# Design review: a minibinder against a Chloroflexota response regulator

A phenylalanine in a target loop lay at the heart of this site, with side chains from several binder helices gathered around it. The target was a response regulator transcription factor from Chloroflexota, possibly a single domain of it, and the binder was an 88-residue helical miniprotein. Every structure and effect on binding described here was computed, not measured.

Target sequence: MTRVLIVDDDKGATALIETVIVSAGYEPVVVNESAKAMDVAKRINPDLILLDLMMPQPTGFQLCRMFRATPGFKFVPIIIITALDDTDSKLVAFGAGANDYLTKPFHVSDLMEKMKEFLD

Starting binder sequence: SLSPEGREGLRELKRLVPYYLNGTDFRRAMKSIFERKVSPRIARKLTPRAFFRIFRKVRRRFRREGRQGDSFEVFVEALMKEVIRESG

This is the structural model for those sequences.
Amino acid sequence: MTRVLIVDDDKGATALIETVIVSAGYEPVVVNESAKAMDVAKRINPDLILLDLMMPQPTGFQLCRMFRATPGFKFVPIIIITALDDTDSKLVAFGAGANDYLTKPFHVSDLMEKMKEFLD
Amino acid sequence: SLSPEGREGLRELKRLVPYYLNGTDFRRAMKSIFERKVSPRIARKLTPRAFFRIFRKVRRRFRREGRQGDSFEVFVEALMKEVIRESG
């Protein structure tokens, strides 16, 4: 079954994103504590990672770089989902290895389309 | 087994692996190599959707077979072969 890891310390955001993932026919795995994200990812081997940037250390920028430094995650798609909408934050995220970027608030259809680009 | 053109393409892909950050960039490199050295027809079929579908298929196969410890270059070879098989 297709698995999507969500890393975001905002439980309201993860609850919403979880429902979108289930509606798309995928299995969600939620991590609200960024420090646990790498260990969880290694255990579940997600097909896609949805990642917020603004978290206590490790930040989402740091996590993205950590995933890309890990051979098993080098090609796993990462979509950034975050309230940061400035050009510099986007450039840093893509330079850290993110595949795509979705700014909060977002339409459910936009998230669904971006996930399907990597999973369907 | 790979043709001589396929083996040359594979060598080029393996040399370039350290320089790509993610699968999106790697797909572009693979498509270019297929277009120049292997098969323009297969290259045209290597859309982002097709690439990531084949990537997941090969990654799941490696996991089932206990091959997560194999070098990433072995994985890249398997990926290229699967692209050829599915698109040929």

Each design was made from, and compared with, the best so far, called the working design.

## The binder's loop and helix 4

Design 1, p.Tyr20Leu + p.Arg59Ala, ranked far worse than the start. Binder loop residue Tyr20 had made a backbone hydrogen bond to target Lys74, while Arg59 on helix 4 had bonded to the backbone of target Pro46 and Gly72. Alanine cannot make those side-chain bonds, but the variant had no reliable placement and neither change was isolated.

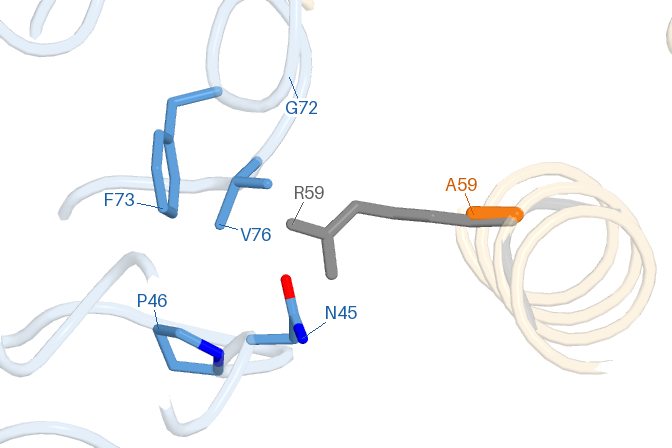
p.Arg59Ala overlaid on the earlier pose, with the old side chain gray, the new one orange, and target Asn45, Pro46 and Gly72 blue. The close-ups each come from a single predicted structure, whose polar contacts are dashed; only those that persist from model to model count as bonds in the text.

Design 2, p.Leu21Arg, was predicted to improve binding greatly and became the working design. In the binder's loop, leucine had rested against target Gly95 and Gly97, whereas arginine met only Gly95. The contacts did not explain the gain, though a charged side chain may have suited a partly exposed position.

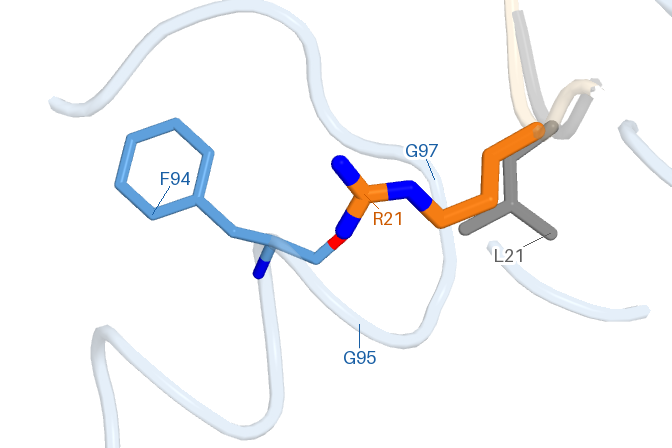
p.Leu21Arg beside target Phe94, Gly95 and Gly97.

Design 3, p.Asn22Met + p.Arg49Thr, was expected to hurt badly. The binder's Asn22 had hydrogen-bonded to the backbone of target Gly97 and Ala98, and Arg49 on helix 4 had lain against target Asp120. No dependable complex emerged; losing either the amide or the positive charge could have been responsible.

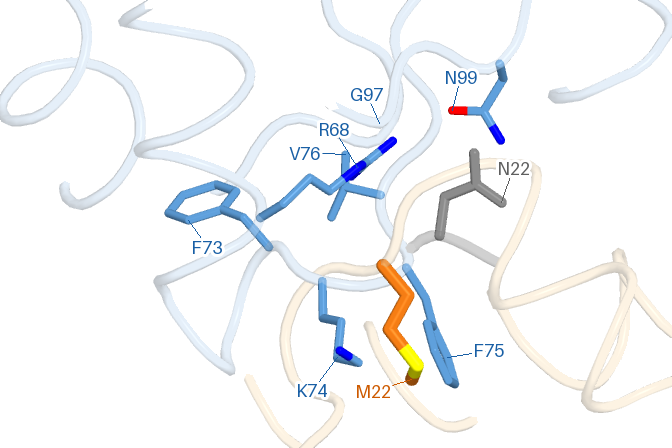
p.Asn22Met overlaid on the earlier pose, near target Arg68, Gly97 and Asn99.

Design 4, p.Arg49Glu, was predicted to bind much worse. Where arginine had leaned on target Asp120, glutamate only grazed that residue and Glu117. The reversed charge was probably repelled by this acidic end of the target.

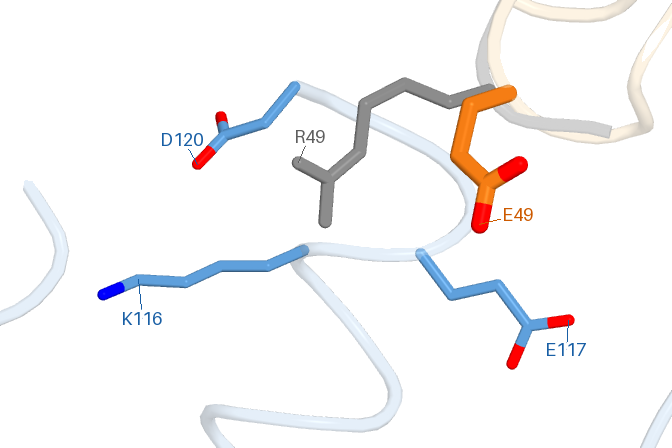
p.Arg49Glu with target Lys116, Glu117 and Asp120.

## Helix 2 and the central aromatic patch

Design 5, p.Gly23Tyr, was predicted to be severely damaging. Gly23, in binder helix 2, had sat just within reach of target Lys74, Phe75 and Asn99. The variant could not be placed with confidence, perhaps because the gap had no room for a ring.

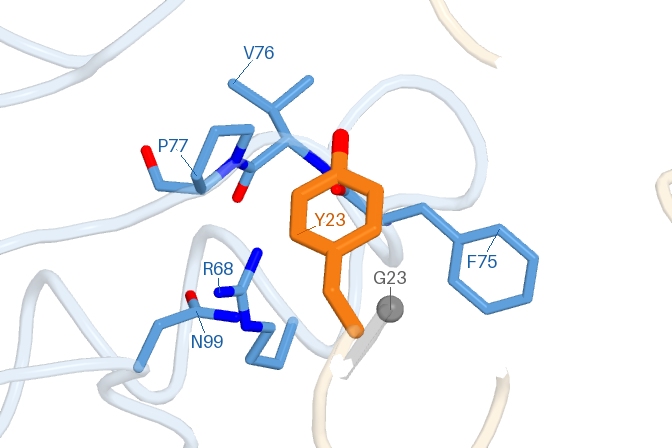
p.Gly23Tyr overlaid on the earlier pose, among target Arg68, Phe75 and Asn99.

Design 6, p.Gly23Ser + p.Phe52Tyr, ranked worse. Serine gained hydrogen bonds to the target's Phe75 backbone and Asn99. Tyrosine, on helix 4, kept phenylalanine's packing against target Pro77 and Phe118 and also bonded to Asn99. These added contacts left the decline unexplained, although burying hydroxyl groups can cost more than their bonds return.

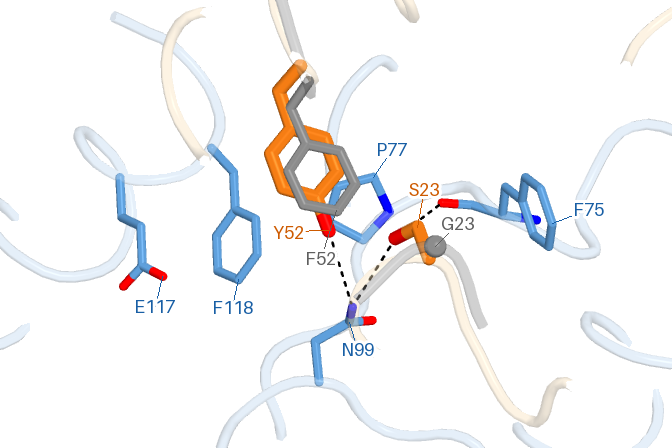
p.Gly23Ser + p.Phe52Tyr with target Phe75, Pro77, Asn99 and Phe118.

Design 7, p.Phe52Arg + p.Phe75Leu, was predicted to impair binding sharply. Binder Phe52 had covered target Pro77 and Phe118, while the binder's own Phe75, on helix 5, had only brushed target Phe75. The new pose was uncertain. A charge on that nonpolar patch was a plausible cause, but was not tested alone.

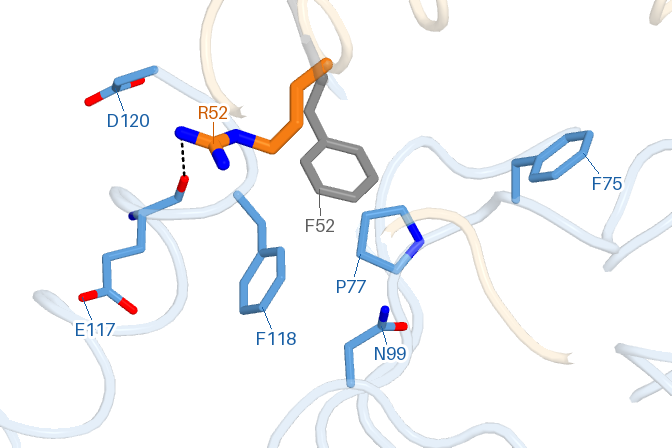
p.Phe52Arg with target Pro77, Glu117 and Phe118.

## Helix 4 and the target backbone around Pro46

Design 8, p.Arg59His, ranked far worse. No trustworthy pose was obtained, and histidine was probably too short to reproduce arginine's hydrogen bonds to the backbone of target Pro46 and Gly72.

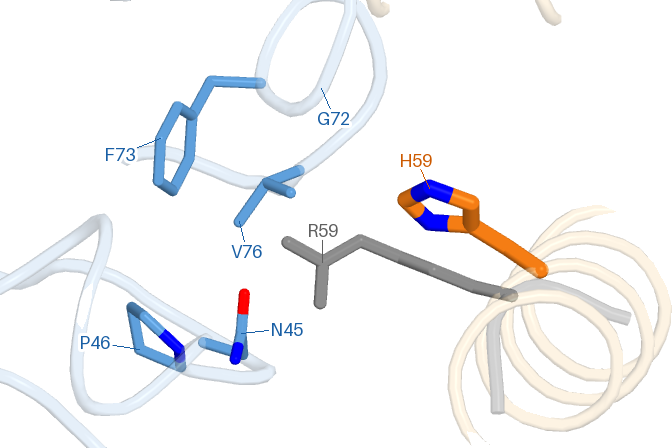
p.Arg59His overlaid on the earlier pose, near target Asn45, Pro46 and Gly72.

Design 9, p.Arg59Tyr, was also predicted to bind much worse. In place of arginine's contacts, tyrosine bonded to the target's Asp47 backbone and lay against its Phe75 and Pro77. The binder shifted: its Arg56 gained a salt bridge to target Glu117, but its loop lost contacts with target Lys74, Gly95 and Gly97. This suggested that Arg59 helped set the binder's overall position.

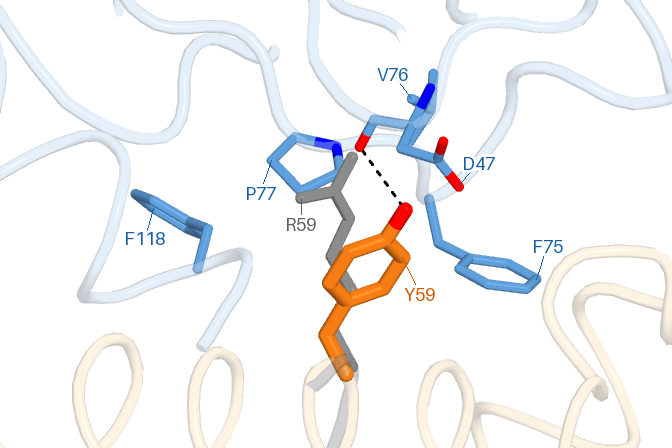
p.Arg59Tyr with the old binder overlaid on the new pose, near target Asp47, Phe75 and Pro77.

Design 10, p.Phe51Leu + p.Arg60Tyr, was expected to hurt greatly. On binder helix 4, Phe51 had made only glancing contact with target Phe75, whereas Arg60 had formed a salt bridge with target Asp47. Removing that charge pair seemed the likelier cause, though the changes were not separated and the complex was poorly defined.

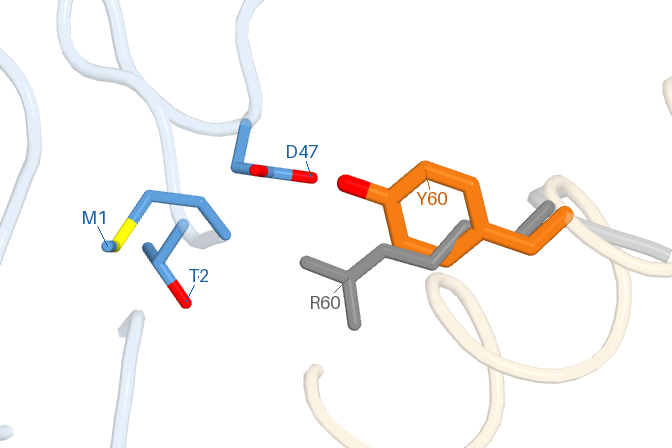
p.Arg60Tyr overlaid on the earlier pose, beside target Met1, Thr2 and Asp47.

## Helices 2 and 4 along the target's Phe75 loop

Design 11, p.Gly23Ser + p.Phe52Asn, was predicted to be highly damaging. It enlarged the binder residue near target Asn99 and removed the ring that had met target Pro77 and Phe118, leaving no credible pose. Design 6 had the same serine and suffered less, which pointed to the value of an aromatic residue at position 52 in this background.

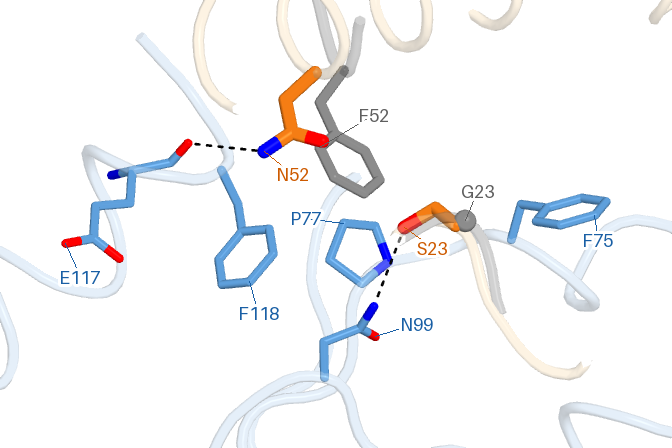
p.Gly23Ser + p.Phe52Asn with target Phe75, Pro77, Asn99 and Phe118.

Design 12, p.Gly23Ser + p.Arg59Gln, ranked much worse, and its placement was unresolved. Glutamine can donate hydrogen bonds, but may have lacked the reach and charge to link target Pro46 and Gly72 as arginine had. The serine could also have contributed.

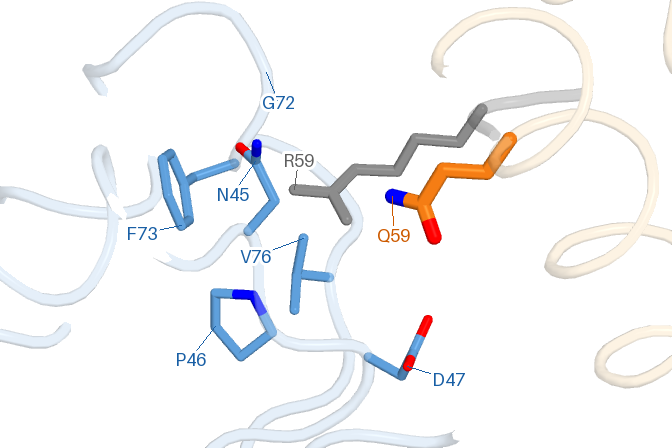
p.Arg59Gln with target Pro46, Asp47 and Gly72.

Design 13, p.Phe52Asn alone, was predicted to impair binding severely. Again no reliable complex formed, so the serine in design 11 had not been needed for a large loss. This working design apparently depended on the ring's packing against target Pro77 and Phe118.

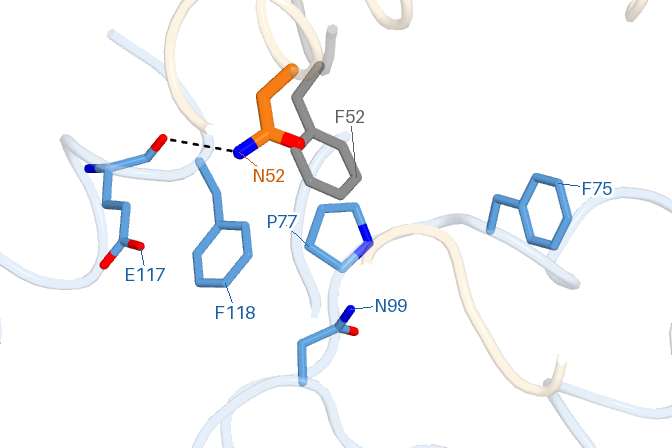
p.Phe52Asn with target Pro77, Glu117 and Phe118.

Design 14, p.Tyr20Leu + p.Phe55Asn, ranked far better, and both changes were carried forward. Leu20 kept the backbone hydrogen bond to target Lys74. On helix 4, Phe55 had pressed against target Phe75 and Val76, whereas asparagine hydrogen-bonded to the backbone of that Phe75. Binder Arg59 also gained packing against target Val76, and binder Phe75 against target Phe75. The smaller, polar residue may have let the target loop settle closer, although neither change could be credited alone. Leu20's presence here also made p.Arg59Ala the likelier problem in design 1.

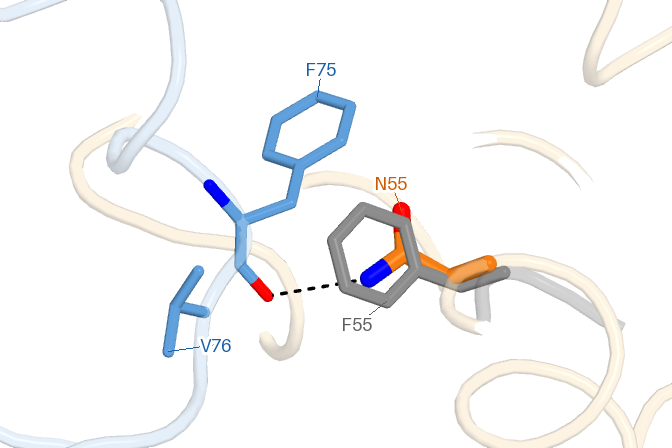
p.Phe55Asn beside target Phe75 and Val76.

## The center and the rims at target Asn45 and Gly95

Design 15, p.Phe26Leu + p.Arg63Ala, was predicted to be advantageous and became the working design. Leu26 on helix 2 packed against target Phe75, as phenylalanine had. Ala63 on helix 4 stayed against target Asn45 but gave up arginine's bonds to the backbone of target Lys42 and Arg43. Binder Gln68 gained hydrogen bonds to target Asn45 and Gly72, plus packing against Phe73, while binder Arg21, Asn22 and Phe72 lost packing against target Gly95, Arg68 and Phe75, respectively. Smaller side chains may have let the Gln68 loop approach, but their separate effects were unknown.

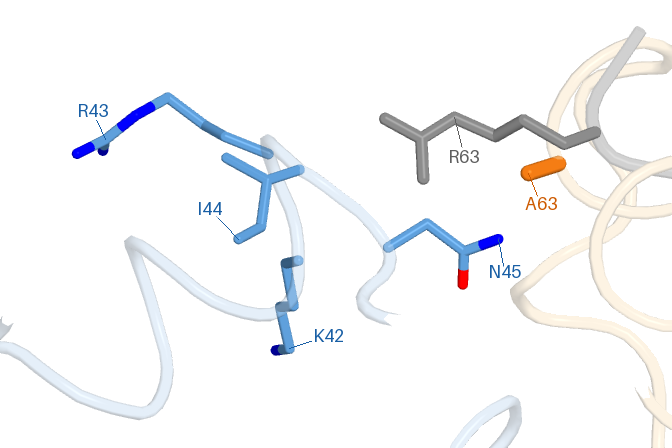
p.Arg63Ala with target Lys42, Arg43 and Asn45.

Design 16, p.Arg21Lys + p.Phe52Asn, was predicted to be tolerated, ranking about level with the working design, which was retained. Arg21 had bonded to the backbone of target Phe94; lysine instead made a backbone hydrogen bond to target Arg68 and touched Gly95. Asn52 lost target Pro77, kept Phe118 and bonded to the Glu117 backbone. The contrast with design 13 suggested that the intervening changes, or the accompanying lysine, had made the ring dispensable.

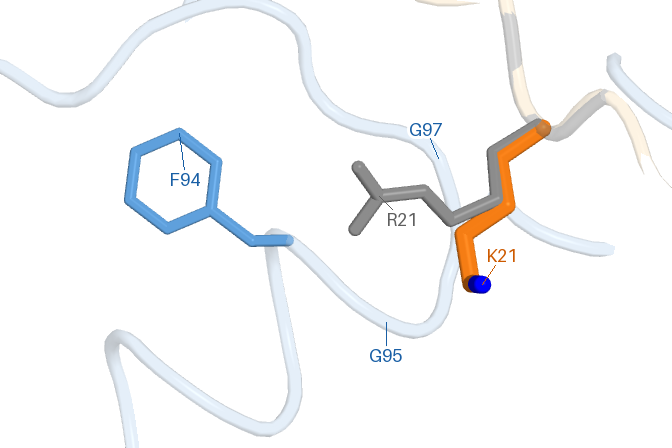
p.Arg21Lys beside target Phe94, Gly95 and Gly97.

## The whole interface

The best overall was design 15, carrying p.Tyr20Leu + p.Leu21Arg + p.Phe26Leu + p.Phe55Asn + p.Arg63Ala. It ranked far better than the start, with a confidently predicted interface.

Final binder sequence: SLSPEGREGLRELKRLVPYLRNGTDLRRAMKSIFERKVSPRIARKLTPRAFFRINRKVRRRFAREGRQGDSFEVFVEALMKEVIRESG

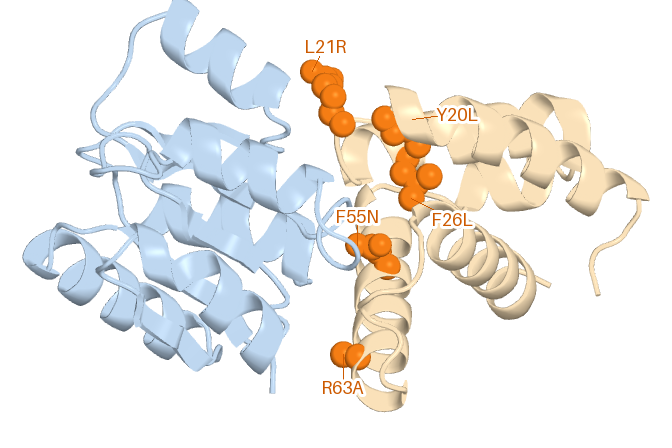
The final complex, with the target pale blue, the binder pale orange and side chains differing from the start as orange spheres.

The predictions favored a binder that surrounded target Phe75 with nonpolar side chains, here binder Leu26, Phe75 and Val76, while hydrogen-bonding to the nearby target backbone through Val17, Leu20, Asn22 and Asn55. Arginine was preferred to leucine at binder position 21. Asparagine at 55 and alanine at 63 were favored too, each only as part of a paired change.

Along helix 4, the predictions favored arginine at 59 for the backbone of target Pro46 and Gly72, at 49 for target Asp120 and, less certainly, at 60 for target Asp47. Binder Arg56 bonded to the backbone of target Phe118 and Leu119 but was never varied. Phenylalanine was the safest choice at binder position 52, with asparagine tolerated only in a later background alongside Lys21. The predictions argued against an acidic residue at 49, a bulky one in place of Gly23, and every replacement tried for Arg59.